# Mutating a nanobody against DnaK suppressor protein

The target, DnaK suppressor protein: MKNESLKKEELEQFRKELLALRERLSGNVRYLTQAALNQNEEGLAGRAGSSIHPAELGSDNYEQEFTLSLVENEKEVLERVDAALKAIEEGTYGKCEMCGQRIPKIRLKAIPYATTCVKCAEESERQASRSE

The starting nanobody, numbered sequentially rather than by an antibody scheme: QLQLVESGGGLVQAGGSMRLSCAASGSIINYIMGWHRQAPGKQRELVAAIVDDNPVYDDSVKGRFTISRDNTKNTVYLQMNSLKVEDTAVYYCARSPRYSFGATYWGQGTQVTVSS

Predicted starting complex, target first:
């Protein structure tokens, strides 16, 4: 059956993938944070000997804000990765938080930090869209 | 707004092959691209996804289906070989964020019918 409990070997493989993703995301966050700070410094310092025009400062702030929003998004994924690792330790990994059904293995292979099945994830996205 | 348009479905004899295409109106780079299917009376299920150019497959299609993508055309493909009657379904393309929580975008679907 496709939705059987994950075997010990499968859990260890997912744990390895989550740890690797955690390391990549941590590096991405550090890199993007530094890139945002460098873009702001280069925007000001790279115009040595000239006044900063409002349009140029606004453009630099826009790039920094965009880059920092990417950092925030990756930090949230990192939090979910940490939660998934804790779920493996607690024996709850692979259960949908909304409906309690087991999350199909292929979905966990694609998104090891997934906390909901596809149906429940889609329902959450639909609810968020209706707020407009 | 992103649009995903599936094509390539139709009627095929069991044991045959078929190739589905999914054209995106925007970039597919840094996203999880996947093919889902929904058979009559069943829930939609993910059958193949491509993550950092690494495919993953459901056990029911592994060895028979191949997912691939062409980033310059913003297109994802599903090559389906050795088709079975059980593969009959509406096939949907999906684009999901990989490193962030955002909306999953779905195509309208393309019917695949495998006759015995």
């Amino acid at each position: 059956m496709k939705n059987e409990s994950l075997k010990k070997e499968e859990l260890e493989q997912f744990r390895k993938e989550l740890l690797a993703l955690r390391e990549r995301l941590s590096g991405n966050v550090r890199y993007l944070t530094q890139a945002a700070l460098n873009q702001n410094e280069e925007g000001l310092a790279g115009r040595a000997g000239s006044s900063i025009h409002p349009a140029e400062l606004g453009s630099d702030n826009y790039e920094q804000e965009f880059t920092l929003s990417l950092v925030e998004n990756e930090k949230e994924v990192l939090e979910r990765v940490d939660a998934a690792l804790k779920a493996i330790e607690e024996g709850t990994y692979g259960k949908c938080e909304m409906c309690g059904q087991r999350i199909p293995k292929i979905r966990l292979k694609a998104i090891p930090y997934a906390t909901t099945c596809v149906k429940c994830a889609e329902e959450s996205e639909r609810q968020a869209s209706r707020s407009e | 707004q992103l649009q995903l348009v599936e094509s390539g479905g139709g009627l095929v004899q069991a044991g045959g092959s078929m190739r589905l295409s999914c054209a995106a109106s925007g970039s597919i780079i840094n996203y999880i691209m996947g093919w889902h299917r929904q058979a009559p009376g069943k829930q939609r299920e993910l059958v193949a996804a491509i993550v950092d150019d690494n495919p993953v497959y459901d056990d029911s299609v592994k060895g028979r289906f191949t997912i691939s993508r062409d980033n310059t055309k913003n297109t994802v493909y599903l090559q389906m070989n050795s088709l079975k009657v059980e593969d009959t379904a509406v096939y949907y393309c999906a684009r999901s964020p990989r490193y962030s929580f955002g909306a999953t975008y779905w195509g309208q679907g393309t019917q695949v019918t495998v006759s015995s």

All structures and binding effects here are model predictions, and experiments might show something different.

## Trial 1: Pro97Lys + Ala103His

Predicted binding of Pro97Lys + Ala103His was on par with the starting design, which remained the current lead. In the binder's CDR3 loop, neither proline nor lysine at 97 made steady contact, and histidine at 103 only brushed target Glu125, as alanine had.

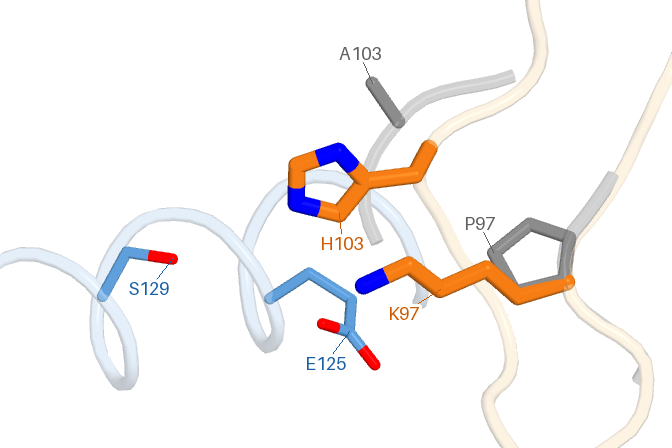
Pro97Lys + Ala103His near target Glu125 and Ser129, with the old binder overlaid on the new pose, old side chains gray, new ones orange and target residues blue. Each close-up shows one of several predicted models, with close polar atoms joined by dashes; the text counts only contacts that most of the models share.

## Trial 2: Asp58Phe + Tyr99Gly

The Asp58Phe + Tyr99Gly variant probably bound less strongly, according to the model. Binder Asp58, in CDR2, had formed a salt bridge with target Lys2, while Tyr99 in CDR3 had grazed a target patch including Asn73 and Val77. The variant could not be placed reliably, so losing either the charge or the ring may have mattered.

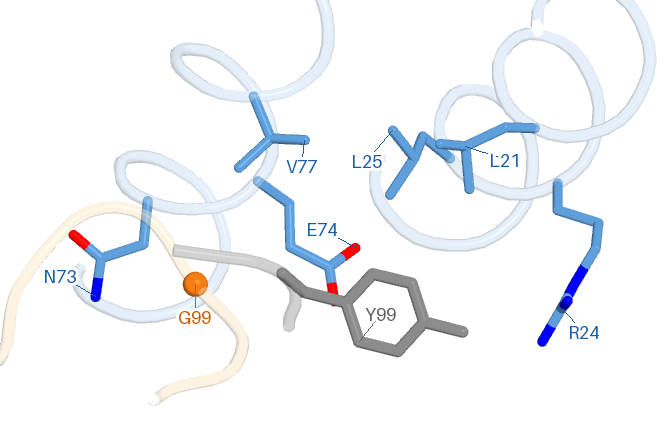
Tyr99Gly, overlaid on the earlier pose, near target Arg24, Asn73 and Val77.

## Trial 3: Tyr99Phe + Thr104Asp

Computed binding was about flat for Tyr99Phe + Thr104Asp, and the current lead stayed. Binder Phe99 settled against target Val77, suggesting that the ring could serve without its hydroxyl. Binder position 104 lost its backbone hydrogen bond to target Glu125, while Phe101 gained one to target Arg107.

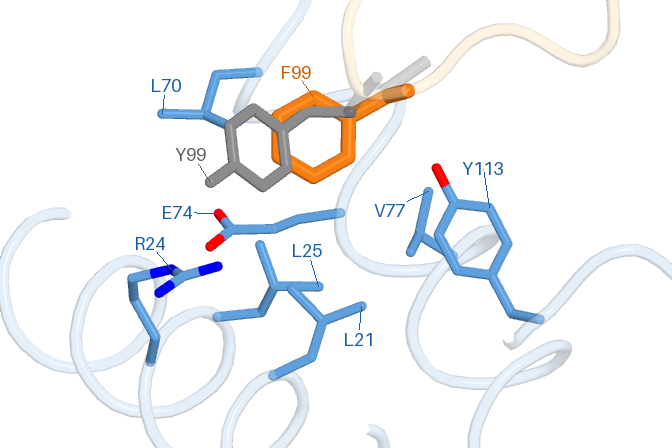
Tyr99Phe near target Arg24, Val77 and Tyr113.

## Trial 4: Tyr99Ala + Phe101Tyr

Tyr99Ala + Phe101Tyr was predicted to engage the target less strongly than the current lead. Binder Phe101 had rested against target Glu76 and Arg80, but the variant had no dependable pose. Removing the ring at 99 again accompanied a setback, although the new hydroxyl at 101 could also have been responsible.

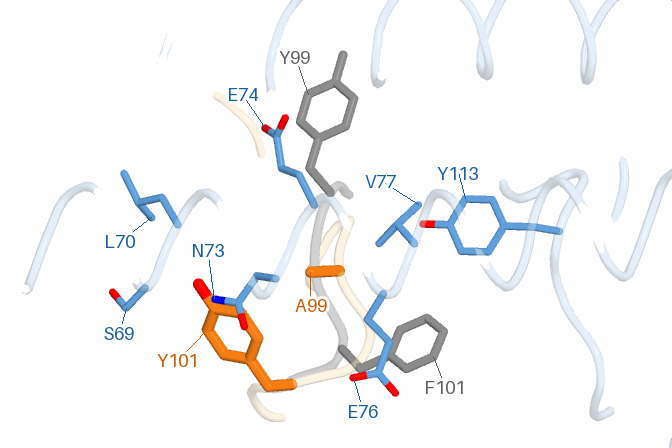
Tyr99Ala + Phe101Tyr, overlaid on the earlier pose, near target Asn73, Glu76 and Val77.

## Trial 5: Ile32Trp + Val56Thr

Under Ile32Trp + Val56Thr, modelled binding was worse. Binder Ile32, in CDR1, had met target Ile111, and Val56, in CDR2, had lain against target Lys109 and Ala110. A bulky indole or a polar hydroxyl might disturb this largely nonpolar fit, but the new pose was too uncertain to tell.

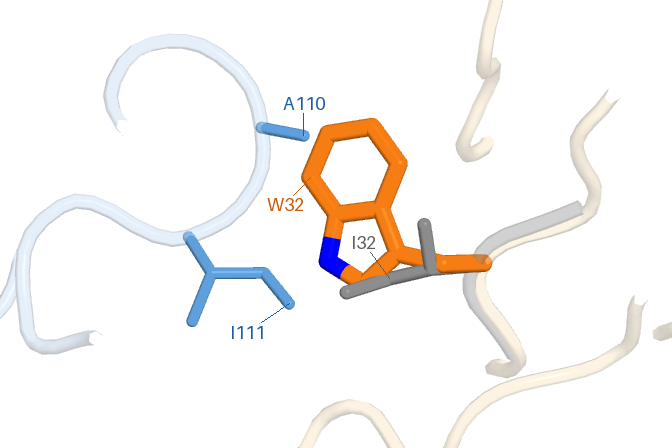
Ile32Trp, overlaid on the earlier pose, near target Ala110 and Ile111.

## Trial 6: Asp58Lys + Ser100Thr

In this binder, Asp58Lys + Ser100Thr reduced predicted binding. Reversing the charge at 58 could have turned attraction to target Lys2 into repulsion, whereas binder Ser100 had only skimmed target Asn73. No trustworthy pose emerged to check that idea.

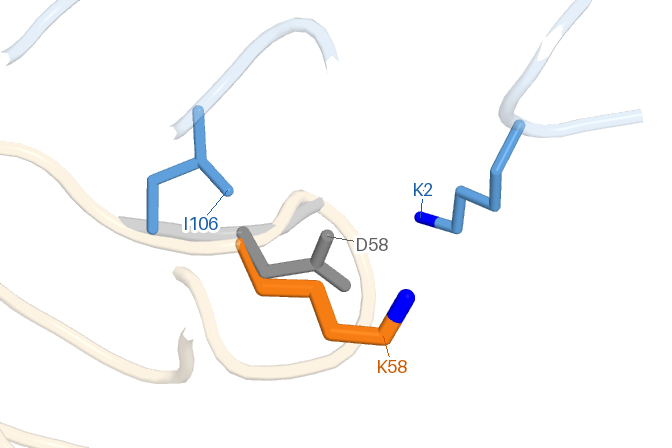
Asp58Lys, overlaid on the earlier pose, near target Lys2 and Ile106.

## Trial 7: Phe101Leu + Ala103Pro

Predicted binding of Phe101Leu + Ala103Pro was far stronger, making it the current lead. Binder Leu101 kept the contacts with target Glu76 and Arg80 and added Val77, perhaps because a branched side chain fitted this helix better than a flat ring. Binder Pro103 still only brushed target Glu125, but may have stiffened CDR3. Elsewhere, binder Ile32 reached target Ala110, and Tyr99 reached target Leu21.

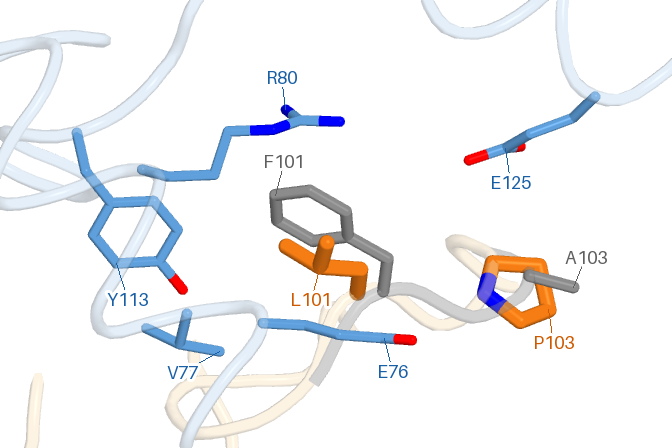
Phe101Leu + Ala103Pro near target Glu76, Val77, Arg80 and Glu125.

## Trial 8: Ile29Ser + Leu101Phe

The Ile29Ser + Leu101Phe variant was expected to bind less strongly than the current lead. Restoring binder Phe101 kept the contact with target Glu76 but gave up Val77 and Arg80. Position 29, in CDR1, made no steady contact either way, leaving the loss of leucine as the likelier cause.

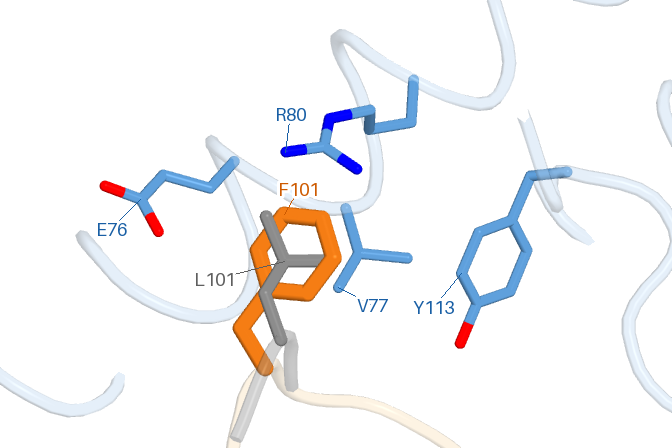
Leu101Phe near target Glu76, Val77 and Arg80.

## Trial 9: Val51Ile + Tyr57Lys

Against the current lead, Val51Ile + Tyr57Lys came out negative for computed binding. In CDR2, Ile51 met target Ala110 as valine had, and Lys57 stayed as peripheral as tyrosine. The pose shifted, however, creating a salt bridge from binder Asp59 to target Lys109 and breaking one from binder Arg44 to target Glu122. The recently gained contacts of binder Ile32 and Tyr99 also disappeared, possibly outweighing the new ones.

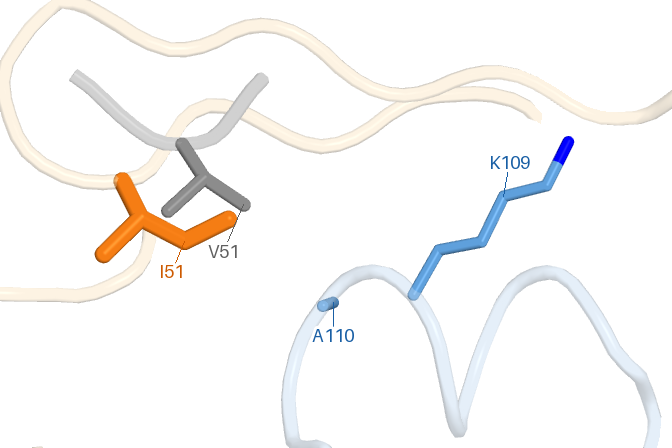
Val51Ile near target Lys109 and Ala110.

## Trial 10: Asp52Gly + Arg98Tyr

Asp52Gly + Arg98Tyr engaged the target more strongly in the model and became the current lead. Binder Tyr98 kept arginine's backbone hydrogen bond to target Tyr113, while adding a contact with Val77 and a hydrogen bond to Glu74. A ring tipped with a hydroxyl plausibly suited that mixed surface.

The pose also shifted, giving binder Tyr99 and Leu101 backbone hydrogen bonds to target Arg80 and Arg107, respectively. Binder position 52 had no steady contact just before or after, though glycine may have helped indirectly.

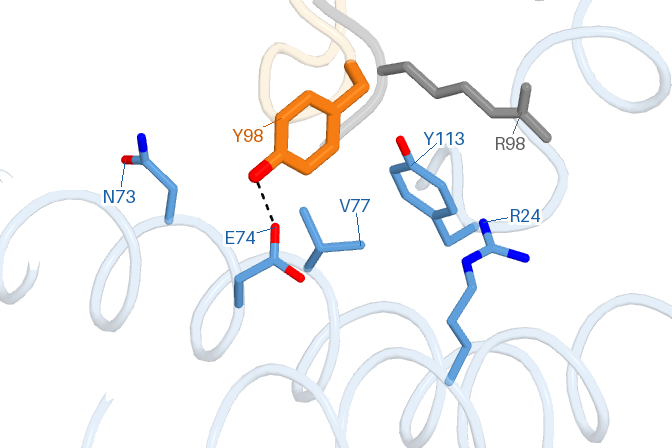
Arg98Tyr near target Glu74, Val77 and Tyr113.

## Trial 11: Ile29Ser + Gly102Ala

With Ile29Ser + Gly102Ala, predicted binding was better, and both mutations were carried forward. Binder Gly102 had only grazed target Arg107 and Ala121, whereas alanine nestled against target Ala121 and Glu122. Its methyl group probably filled a small gap. Binder Ser29 again lacked steady contact, and its contribution remained unresolved.

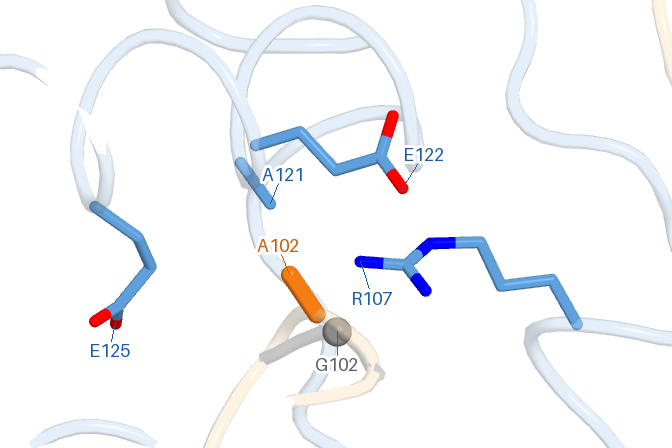
Gly102Ala near target Arg107, Ala121 and Glu122.

## Trial 12: Tyr99Phe + Leu101Val

Tyr99Phe + Leu101Val lowered modelled binding relative to the current lead. Binder Phe99 still met target Asn73. Binder Val101 retained leucine's contacts with target Arg80, Ala114 and Arg107, and even added Tyr113. These contacts did not explain the decline.

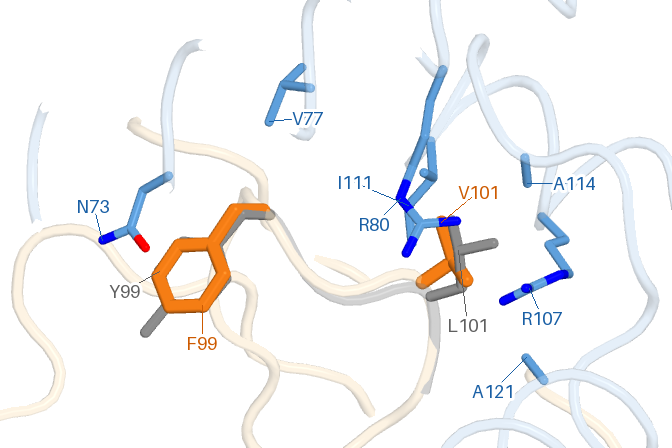
Tyr99Phe + Leu101Val near target Asn73, Arg80 and Ala114.

## Trial 13: Ile32Leu + Ala49Asp

Predicted binding of Ile32Leu + Ala49Asp was far weaker than that of the current lead. Binder Leu32 preserved the contact with target Ile111. In CDR2, Ala49 had sat lightly beside target Ile106 and Ala110, and aspartate now pressed against Ala110. Forcing a charge against this nonpolar patch was probably costly, despite a restored salt bridge from binder Arg44 to target Glu122.

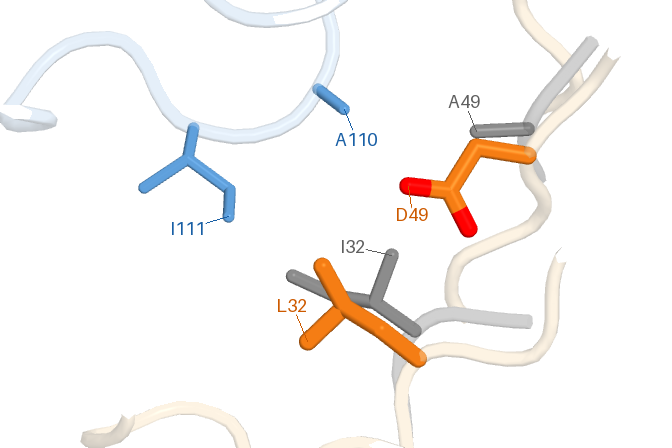
Ile32Leu + Ala49Asp near target Ala110 and Ile111.

## Trial 14: Tyr98Leu + Leu101Thr

The Tyr98Leu + Leu101Thr variant probably bound less strongly than the current lead, by the model's estimate. Binder Leu98 kept the backbone hydrogen bond to target Tyr113 but no longer reached Val77. Binder Thr101 traded target Ala114 for Ile111 and Tyr113, bringing a hydroxyl into fairly nonpolar surroundings. Either change could have hurt.

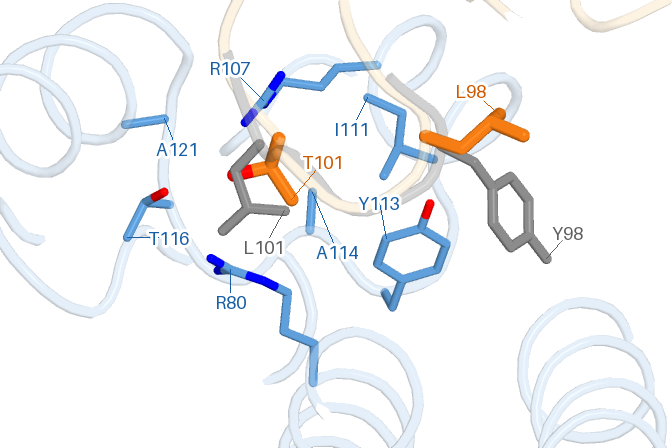
Tyr98Leu + Leu101Thr near target Arg80, Ile111 and Tyr113.

## Trial 15: Tyr98Ser + Leu101Phe

The computed outcome of Tyr98Ser + Leu101Phe was strongly negative against the current lead. Binder Ser98 lost the contact with target Val77, and position 101 moved from target Arg80 and Ala114 to Ala110 and Ile111. The pose shifted, and binder Ile32 let go of target Ile111, perhaps displaced by the larger ring.

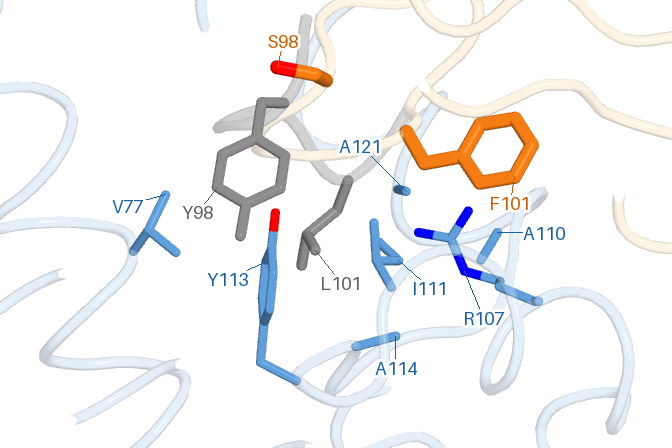
Tyr98Ser + Leu101Phe near target Val77, Ala110 and Ile111.

## Trial 16: Tyr98Gln + Tyr99Gly

Tyr98Gln + Tyr99Gly was predicted to engage the target far less strongly than the current lead. Binder Gln98 made no steady contact, surrendering target Val77 and Tyr113. Binder Gly99 left target Asn73 and formed backbone hydrogen bonds to target Arg80 and Tyr113, which apparently could not replace the rings.

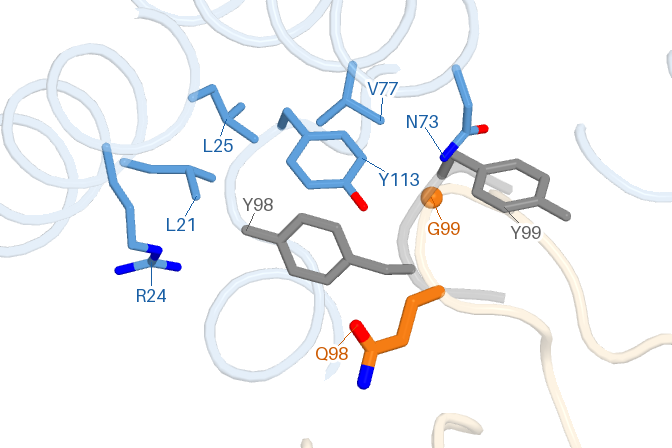
Tyr98Gln + Tyr99Gly near target Asn73, Val77 and Tyr113.

## The final design

The best design came from trial 11 and was predicted to bind far better than the start. It carried Ile29Ser + Asp52Gly + Arg98Tyr + Phe101Leu + Gly102Ala + Ala103Pro, and its interface was modelled with confidence.

Its sequence: QLQLVESGGGLVQAGGSMRLSCAASGSISNYIMGWHRQAPGKQRELVAAIVGDNPVYDDSVKGRFTISRDNTKNTVYLQMNSLKVEDTAVYYCARSPYYSLAPTYWGQGTQVTVSS

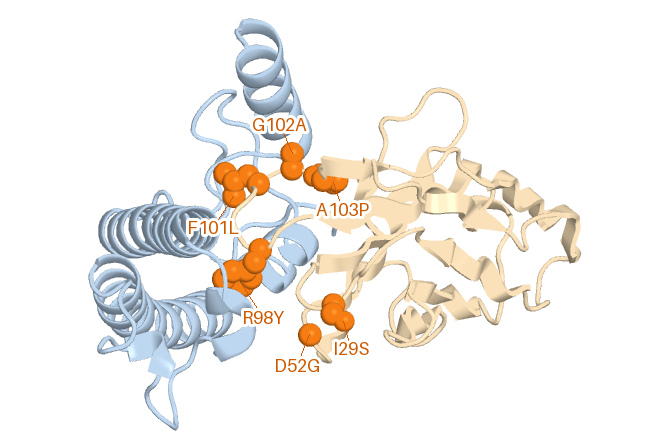
The final complex, with the target pale blue, the binder pale orange and mutated side chains as orange spheres.

## What this target wants from a binder

The predictions favored a CDR3 with closely fitting, uncharged side chains: tyrosine at 98 against target Val77, an aromatic ring at 99 beside target Asn73, leucine at 101 against target Arg80 and Ala114, and alanine at 102 against target Ala121 and Glu122. Backbone hydrogen bonds tied this loop to target Tyr113 and Arg107, with binder Pro103 possibly steadying it. Beside it, the binder's nonpolar Ile32, Leu46, Val51 and Val56 covered target Ile106, Lys109, Ala110 and Ile111.

Because mutations came in pairs, preferences at single positions remain inferences. With that caveat, the predictions argued against removing the rings at binder positions 98 and 99, replacing Leu101 with phenylalanine, valine or threonine, and adding bulk or charge opposite target Ala110 and Ile111.